# Substitutions in a minibinder against a choloylglycine hydrolase/NAAA C-terminal domain-containing protein

Target sequence: MCTGFMYNNKPAYITKAESRVDSYLSNSYGPGKCGISPAEQGHWDMECQRHSGKLVLKYAVYPADKAPYAVATDYYLVAVNDEAKKSATMGLMRYLKIDTGVQKG

Starting binder sequence: LPNVEVLEYEDELLVDVEFIGVKSYNEVLRLVRETRRELERKYGRPLGFSHYDKDDRVIVFLIVRKPQ

Modelled complex:
Amino acid sequence: MCTGFMYNNKPAYITKAESRVDSYLSNSYGPGKCGISPAEQGHWDMECQRHSGKLVLKYAVYPADKAPYAVATDYYLVAVNDEAKKSATMGLMRYLKIDTGVQKG
Amino acid sequence: LPNVEVLEYEDELLVDVEFIGVKSYNEVLRLVRETRRELERKYGRPLGFSHYDKDDRVIVFLIVRKPQ
Repeated sequence: MCTGFMYNNKPAYITKAESRVDSYLSNSYGPGKCGISPAEQGHWDMECQRHSGKLVLKYAVYPADKAPYAVATDYYLVAVNDEAKKSATMGLMRYLKIDTGVQKG
Repeated sequence: LPNVEVLEYEDELLVDVEFIGVKSYNEVLRLVRETRRELERKYGRPLGFSHYDKDDRVIVFLIVRKPQ
């Protein structure tokens, strides 16, 4: 069976991650949109916009077995830009245990 | 069927329940009230409670102390 060169099939854990980030982030930052797309190295990129698009938060989403620490979810989140790193300690986002890029762990 | 997550932070649990296909404000209010009642029965008295609705989705959050 030949697999396609472009996957349109989004794994369930990606959908869960998108829903939770959108909901938890909105609790602290207000409403907005999140978009998600596959990345070349097998992870997924998530970009969330808040404050009418003036605030952009970027996350990378991996399956839980790629996490360098134990996670309770089937996904593992990395904050990619400074605004996403700041979000990791805000309100409900704390429960997601987002990786903010600490180099040695 | 709603989607349920149970997440930990220190000595607390966050329980969330997500409903999809919610069409009216009255349905949002009913789901929030009923879900809170069920979660309190299952997990005990909450440290915090909230909800969020967007489009056709409602998510209900409950924070409790971890049981001993």

The target was a choloylglycine hydrolase/NAAA C-terminal domain-containing protein from Enterobacteriaceae, or possibly one domain of it. Its largely helical site had a polar side, formed by Ser19, Arg20, Asp22, Ser23 and Ser26, and a more hydrophobic side around Tyr24, Leu92 and Tyr95. The 68-residue binder faced this surface with side chains from four strands.

All structures and outcomes here were computed, and none came from a binding measurement. Each design was built on, and compared with, the best one so far, called the baseline.

## Design 1: lysine in place of both Glu5 and Tyr9

On the binder's first strand, Glu5 rested against target Arg20, and Tyr9 against target Arg94 and Tyr95. The pair of substitutions brought a large predicted loss and was dropped. No reliable binding arrangement emerged. Placing positive charges near two target arginines may have caused repulsion.

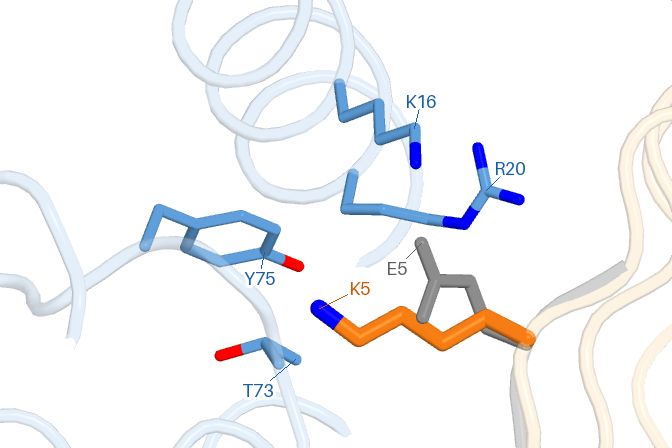
Lysine (orange) in place of Glu5 (gray), overlaid on the baseline pose, with target Lys16, Arg20, Thr73 and Tyr75 (blue). In every panel, a dashed line is a polar contact in that particular model; the discussion ignores those that don't recur across predictions.

## Design 2: glutamate in place of Leu7, tyrosine in place of Leu14

Both leucines, on the first and second strands, touched target Tyr24 and Tyr95, and Leu14 also reached target Leu92. Predicted affinity fell sharply, so the baseline stood. The binder could not be placed with confidence. A charge and a bulky ring probably suited this hydrophobic patch poorly.

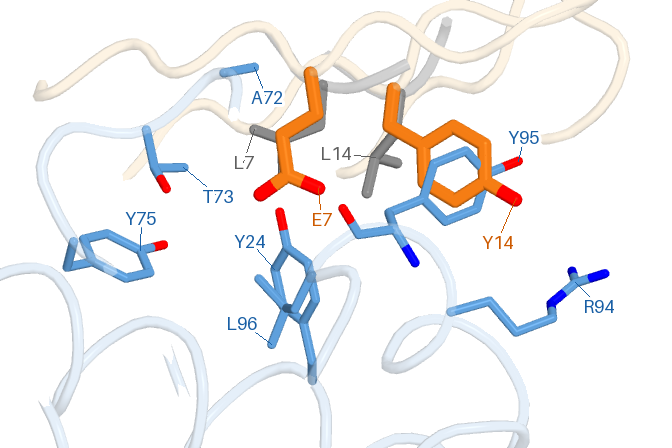
Glutamate in place of Leu7 and tyrosine in place of Leu14, overlaid on the baseline pose near target Tyr24 and Tyr95.

## Design 3: isoleucine in place of Tyr9, threonine in place of Lys54

Binder Tyr9 lay against target Arg94 and Tyr95. Lys54, on the third strand, formed a salt bridge with target Asp22 and a hydrogen bond to the backbone of target Gly32. Predicted binding was essentially unchanged, and neither substitution was kept.

Ile9 held the same neighbors, while Thr54 only grazed target Asp22. Binder Arg57 took up a salt bridge to that aspartate, and binder Glu8 gained a backbone hydrogen bond with target Lys97, which may have compensated.

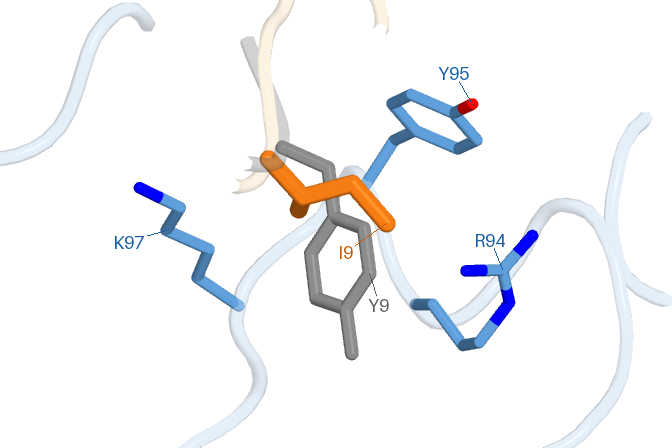
Isoleucine in place of Tyr9, with target Arg94, Tyr95 and Lys97.

## Design 4: valine in place of Asp16, phenylalanine in place of Ile63

Asp16, on the second strand, lay against target Arg20, formed a salt bridge with it and hydrogen-bonded to target Tyr24. Ile63, on the fourth strand, touched target Tyr95. This design was a far poorer predicted binder and was set aside. Its placement was uncertain, but valine cannot make aspartate's polar contacts, and the ring may have added crowding.

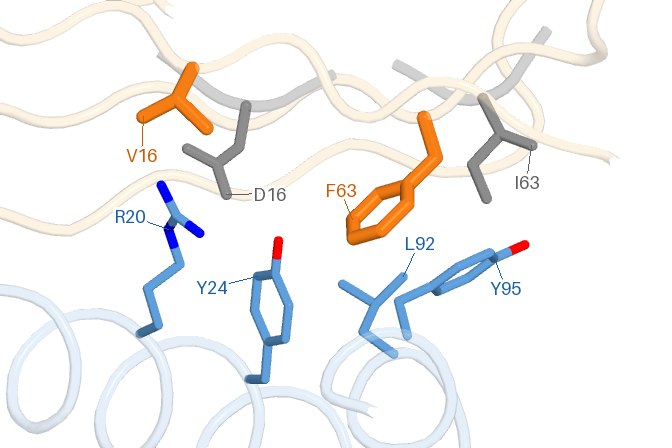
Valine in place of Asp16 and phenylalanine in place of Ile63, with target Arg20, Tyr24, Leu92 and Tyr95.

## Design 5: isoleucine in place of Asp16, lysine in place of Arg33

Binder Asp16 linked target Arg20 and Tyr24, whereas Arg33, in the binder's helix, had no lasting target contact. Predicted binding was reduced, leaving the baseline in place.

Ile16 only brushed those two target residues, and binder Glu5 and Leu7 lost their packing, although Tyr9 gained a hydrogen bond to the backbone of target Tyr95. The missing polar contacts at position 16 seemed the likelier cause, though neither substitution was tested alone.

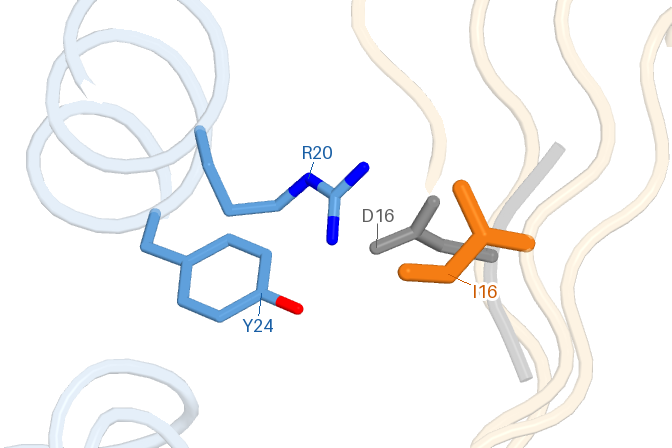
Isoleucine in place of Asp16, with target Arg20 and Tyr24.

## Design 6: asparagine in place of Glu8, phenylalanine in place of Tyr52

Glu8, on the first strand, skimmed target Tyr95 and Lys97, while Tyr52, on the third, covered target Ser23 and Ser26. Predicted affinity stayed about level, and the baseline was retained.

Asn8 made a backbone hydrogen bond with target Lys97, and Phe52 still touched target Ser23. Packing against target Arg20 passed from binder Glu5 to Glu18. The hydroxyl at position 52 appeared dispensable.

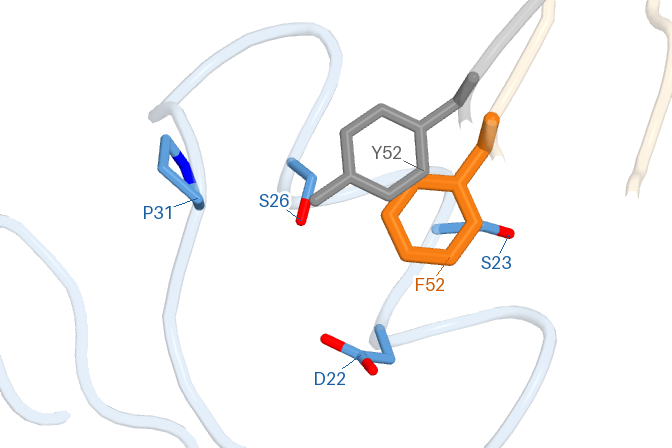
Phenylalanine in place of Tyr52, with target Asp22, Ser23, Ser26 and Pro31.

## Design 7: glutamate in place of Lys54, serine in place of Ile63

Binder Lys54 engaged target Asp22 and Gly32, and Ile63 sat against target Tyr95. The substitutions were predicted to destabilize the complex severely and were discarded. No dependable pose was found. Unlike the neutral threonine of design 3, glutamate could repel target Asp22, while serine would offer less hydrophobic surface.

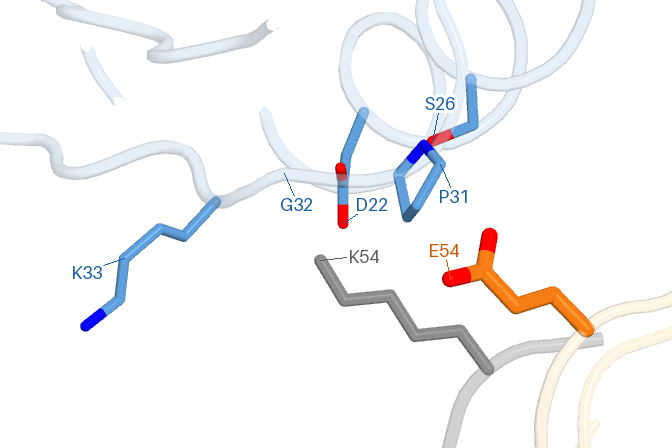
Glutamate in place of Lys54, with target Asp22, Gly32 and Lys33.

## Design 8: phenylalanine in place of Tyr52, methionine in place of Phe61

Binder Tyr52 lay over target Ser23 and Ser26, and Phe61, on the fourth strand, met target Tyr24 and Leu92. Predicted affinity rose, and this design became the baseline.

Phe52 touched target Asp22 as well as both serines, and Met61 kept both partners of the old ring. Binder Glu18 now leaned on target Arg20, while Glu5 and Ile59 no longer did. Flexible methionine may have let the sheet settle more comfortably. Phe52 had brought no gain in design 6, which hinted at Met61 or the combination without separating the two.

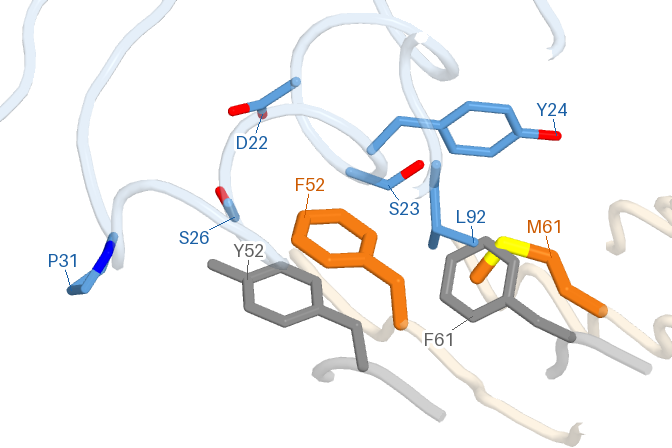
Phenylalanine in place of Tyr52 and methionine in place of Phe61, with target Asp22, Ser23, Tyr24, Ser26 and Leu92.

## Design 9: isoleucine in place of Asp16, asparagine in place of Ile59

Binder Asp16 still bonded to target Arg20 and Tyr24, while Ile59, on the fourth strand, lightly touched target Ser19, Arg20 and Ser23. A large predicted loss ruled the pair out. The binding geometry was unresolved, but removing aspartate's polar contacts plausibly contributed, and asparagine favors strands less than isoleucine does.

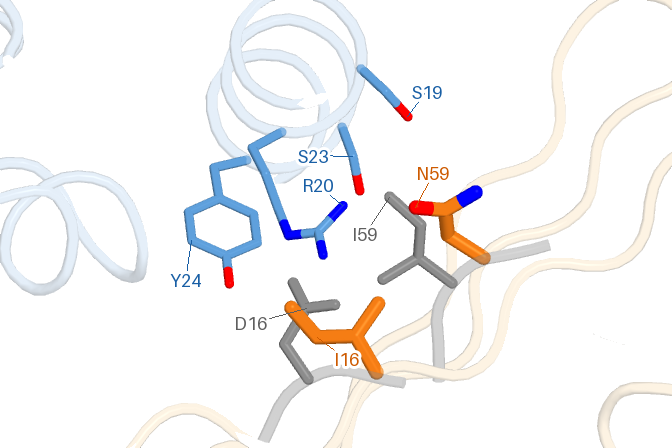
Isoleucine in place of Asp16 and asparagine in place of Ile59, with target Ser19, Arg20, Ser23 and Tyr24.

## Design 10: tryptophan in place of Leu7, methionine in place of Leu14

Both binder leucines rested on target Tyr24 and Tyr95. Predicted binding was greatly reduced, and the leucines stayed.

Trp7 left target Tyr24 and touched target Ala72, Thr73, Tyr95 and Leu96, while Met14 kept both tyrosines. The contacts alone did not explain the loss, although fitting the large indole may have carried a cost.

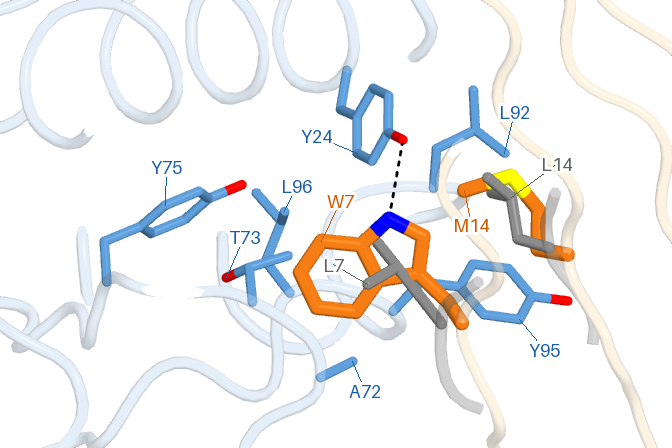
Tryptophan in place of Leu7 and methionine in place of Leu14, with target Tyr24, Ala72, Thr73, Tyr95 and Leu96.

## Design 11: glutamate in place of Leu7, aspartate in place of Glu18

Binder Leu7 contacted target Tyr24 and Tyr95. Glu18, on the second strand, hydrogen-bonded to target Ser19 and formed a salt bridge with target Arg20. Predicted affinity dropped steeply, and the design was abandoned. It yielded no trustworthy pose. Burying a charge at position 7 would be costly, and the shorter aspartate may have fallen short of its partners.

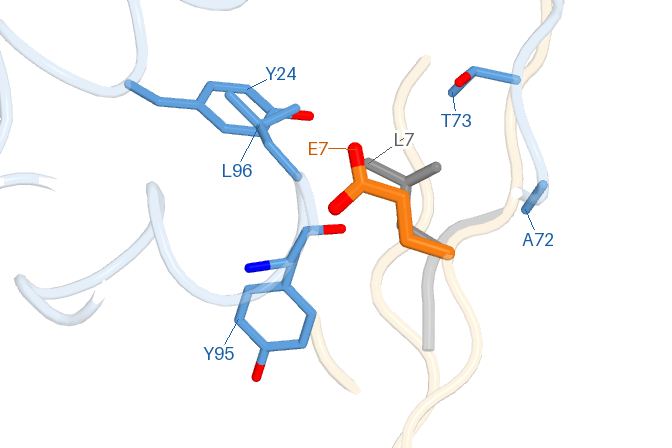
Glutamate in place of Leu7, overlaid on the baseline pose near target Tyr24, Ala72, Thr73 and Tyr95.

## Design 12: aspartate in place of Leu7, glutamate in place of Arg57

Binder Leu7 sat against the two target tyrosines, and Arg57, on the fourth strand, grazed target Thr15 and Ser19. The result was a much poorer predicted binder, so the baseline held. Its contacts could not be assigned reliably. An acid again faced hydrophobic surface, and Glu57 may have been unfavorable near target Asp22.

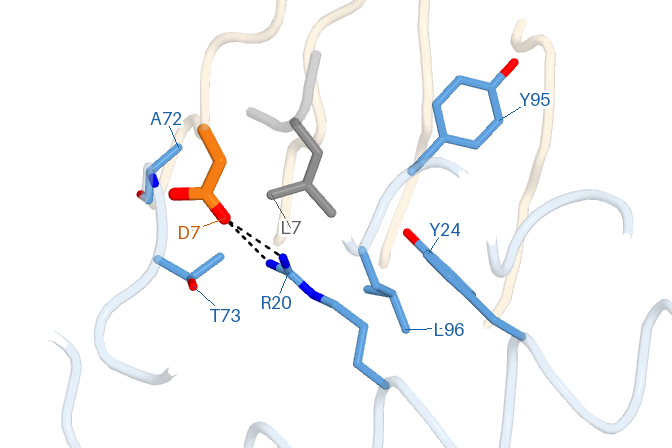
Aspartate in place of Leu7, with target Arg20, Tyr24 and Tyr95.

## Design 13: tyrosine in place of Asp16, asparagine in place of Ser50

Binder Asp16 bridged target Arg20 and Tyr24, while Ser50, on the third strand, made marginal contact with target Asn27. The pair was predicted to destabilize the complex strongly and was not kept. No clear binding mode remained. Tyrosine can form hydrogen bonds, but was probably too long for the space aspartate had filled.

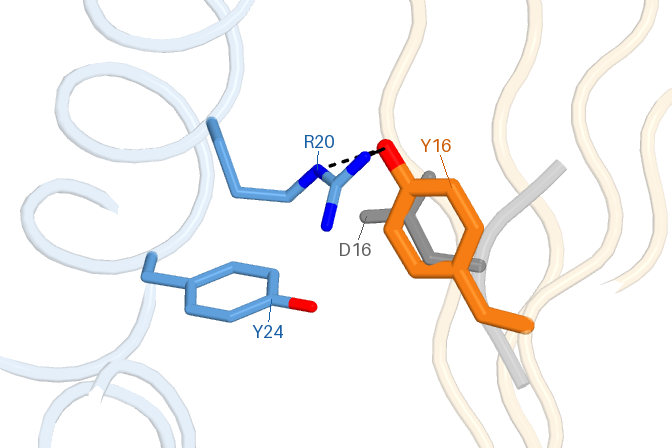
Tyrosine in place of Asp16, with target Arg20 and Tyr24.

## Design 14: methionine in place of Tyr9, tryptophan in place of Asp16

Binder Tyr9 lay along target Arg94 and Tyr95, and Asp16 held target Arg20 and Tyr24. Predicted affinity fell far below the baseline, which was retained. The binder's position was left in doubt. Tryptophan may have overfilled position 16, though losing the ring at position 9 could also have mattered.

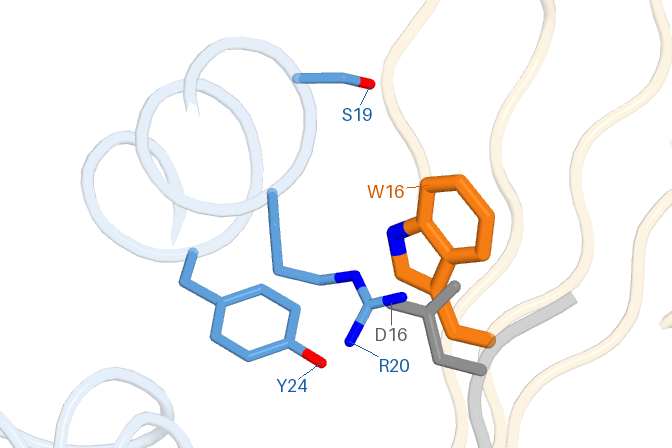
Tryptophan in place of Asp16, with target Ser19, Arg20 and Tyr24.

## Design 15: phenylalanine in place of Glu18, leucine in place of Phe52

Binder Glu18 bonded to target Ser19 and Arg20, and Phe52 spanned target Asp22, Ser23 and Ser26. The predicted loss was large, and neither substitution went forward.

Phe18 lay against target Lys16 and Ser19 without the former polar bonds, Leu52 reached only target Ser23, and Met61 lost target Leu92. A new salt bridge between binder Glu5 and target Lys16 apparently could not offset these losses.

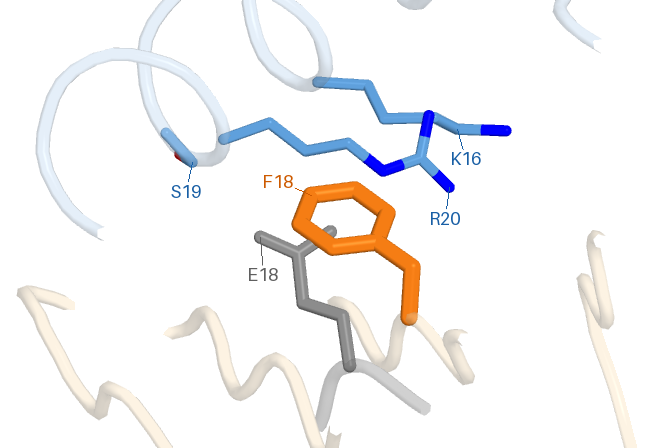
Phenylalanine in place of Glu18, with target Lys16, Ser19 and Arg20.

## Design 16: glutamine in place of Tyr9, leucine in place of Ile63

Both binder residues touched target Tyr95, and Tyr9 also met target Arg94. Predicted binding was reduced, so the baseline remained.

Gln9 and Leu63 both kept contact with target Tyr95, and Gln9 hydrogen-bonded to the backbone of target Arg94. Contact with target Leu92 shifted from binder Met61 to Leu14. The new hydrogen bond may have been worth less than the hydrophobic packing that tyrosine or isoleucine had supplied.

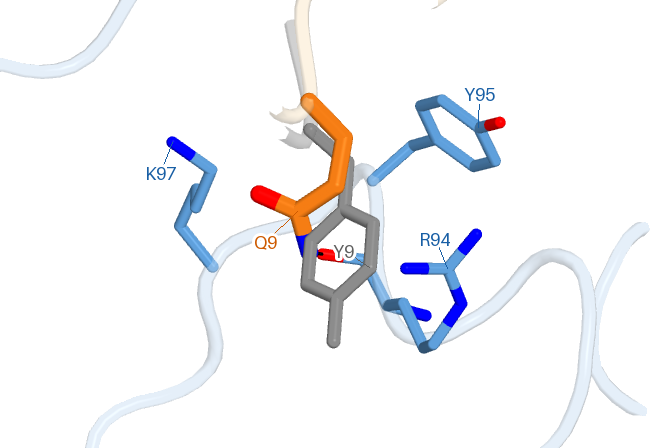
Glutamine in place of Tyr9, with target Arg94, Tyr95 and Lys97.

## Design 17: proline in place of Leu14, phenylalanine in place of Ile63

Binder Leu14 contacted target Tyr24 and shared target Tyr95 with Ile63. Predicted affinity fell heavily, and the pair was rejected. No convincing complex was modelled. Proline lacks the backbone amide hydrogen used in strand pairing and may have distorted the sheet, while Phe63 may have been too bulky.

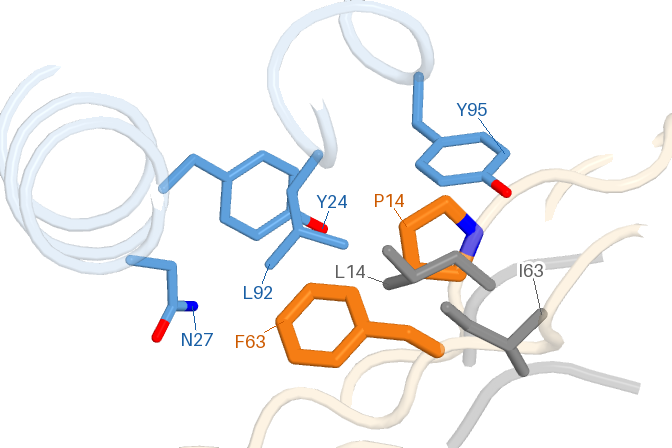
Proline in place of Leu14 and phenylalanine in place of Ile63, with target Tyr24, Asn27, Leu92 and Tyr95.

## Design 18: alanine in place of Asn3, threonine in place of Asp16

Asn3, in a binder loop, brushed target Lys16 and Arg20. Binder Asp16 made its salt bridge to target Arg20 and hydrogen bond to target Tyr24. Predicted binding was improved, and both substitutions entered the baseline.

Ala3 had no persistent target contact. Thr16 gave up the salt bridge but still lay against target Arg20 and hydrogen-bonded to target Tyr24. Binder Leu7 exchanged target Tyr24 for Ala72 and Thr73, and binder Leu14 gained target Leu92. Threonine is small, suits strands and has a hydroxyl that valine and isoleucine lack, which could explain the result, although Ala3 may have contributed.

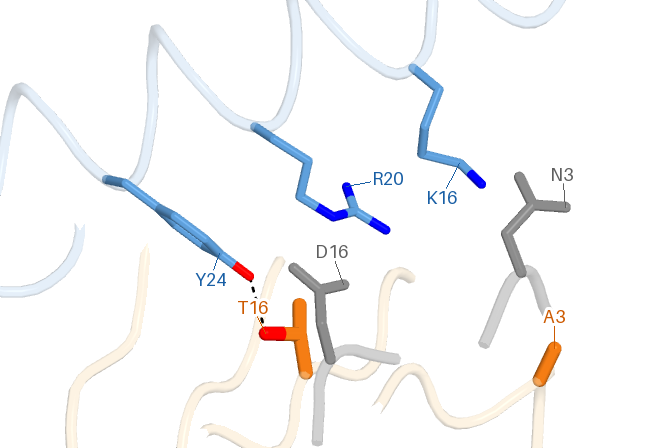
Threonine in place of Asp16 and alanine in place of Asn3, with target Lys16, Arg20 and Tyr24.

## Design 19: asparagine in place of Phe52, arginine in place of Ile59

Binder Phe52 covered target Asp22, Ser23 and Ser26, while Ile59 skirted target Ser19, Arg20 and Ser23. This was a far poorer predicted binder and was not adopted. It could not be positioned reliably. Loss of the ring's flat surface, repulsion from target Arg20, or both may have been responsible.

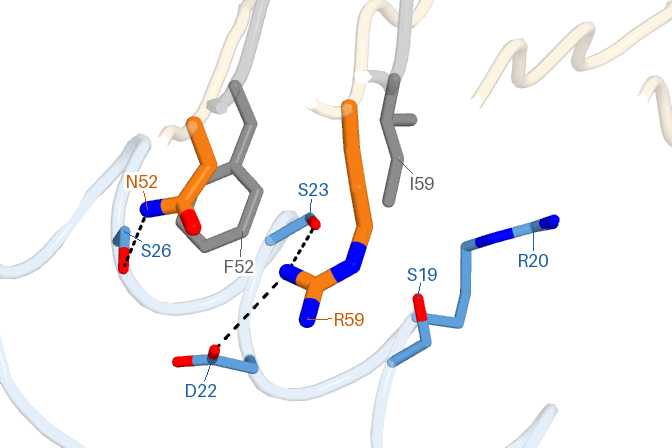
Asparagine in place of Phe52 and arginine in place of Ile59, with target Ser19, Arg20, Asp22, Ser23 and Ser26.

## The final design and what the predictions favored

The best sequence overall was design 18: LPAVEVLEYEDELLVTVEFIGVKSYNEVLRLVRETRRELERKYGRPLGFSHFDKDDRVIVMLIVRKPQ

It carried alanine in place of Asn3, threonine in place of Asp16, phenylalanine in place of Tyr52 and methionine in place of Phe61. It was a far better predicted binder than the start, with a confidently modelled interface.

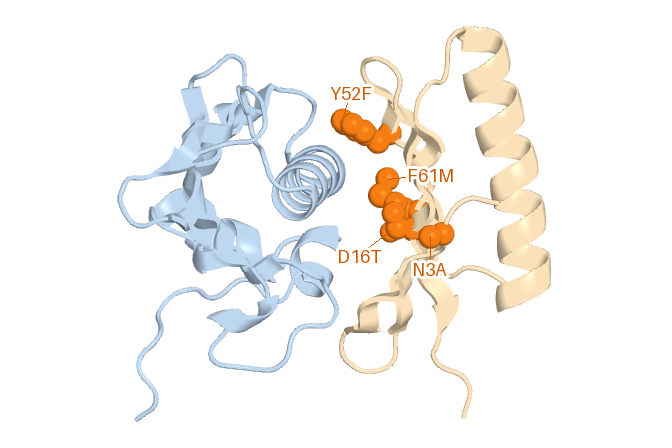
The final complex, with the target pale blue, the binder pale orange and the substituted side chains as orange spheres.

On the hydrophobic side, the predictions favored medium-sized nonpolar side chains: Leu7 against target Ala72, Thr73 and Tyr95, and Leu14, Met61 and Ile63 over the patch formed by target Tyr24, Leu92 and Tyr95. Binder position 9 accepted tyrosine or isoleucine, and binder Glu12 hydrogen-bonded to target Tyr95.

On the polar side, they favored a small residue at position 16 able to hydrogen-bond to target Tyr24, glutamates at 5 and 18 paired with target Arg20, an aromatic ring at 52 over target Ser23, and a positive charge such as Lys54 near target Asp22.

They argued against acids or tryptophan at position 7, proline or tyrosine at 14, bulky or purely hydrophobic residues at 16, phenylalanine or serine at 63, and like charges facing target Arg20 or Asp22. Because every design changed two residues at once, these single-position preferences remained inferences.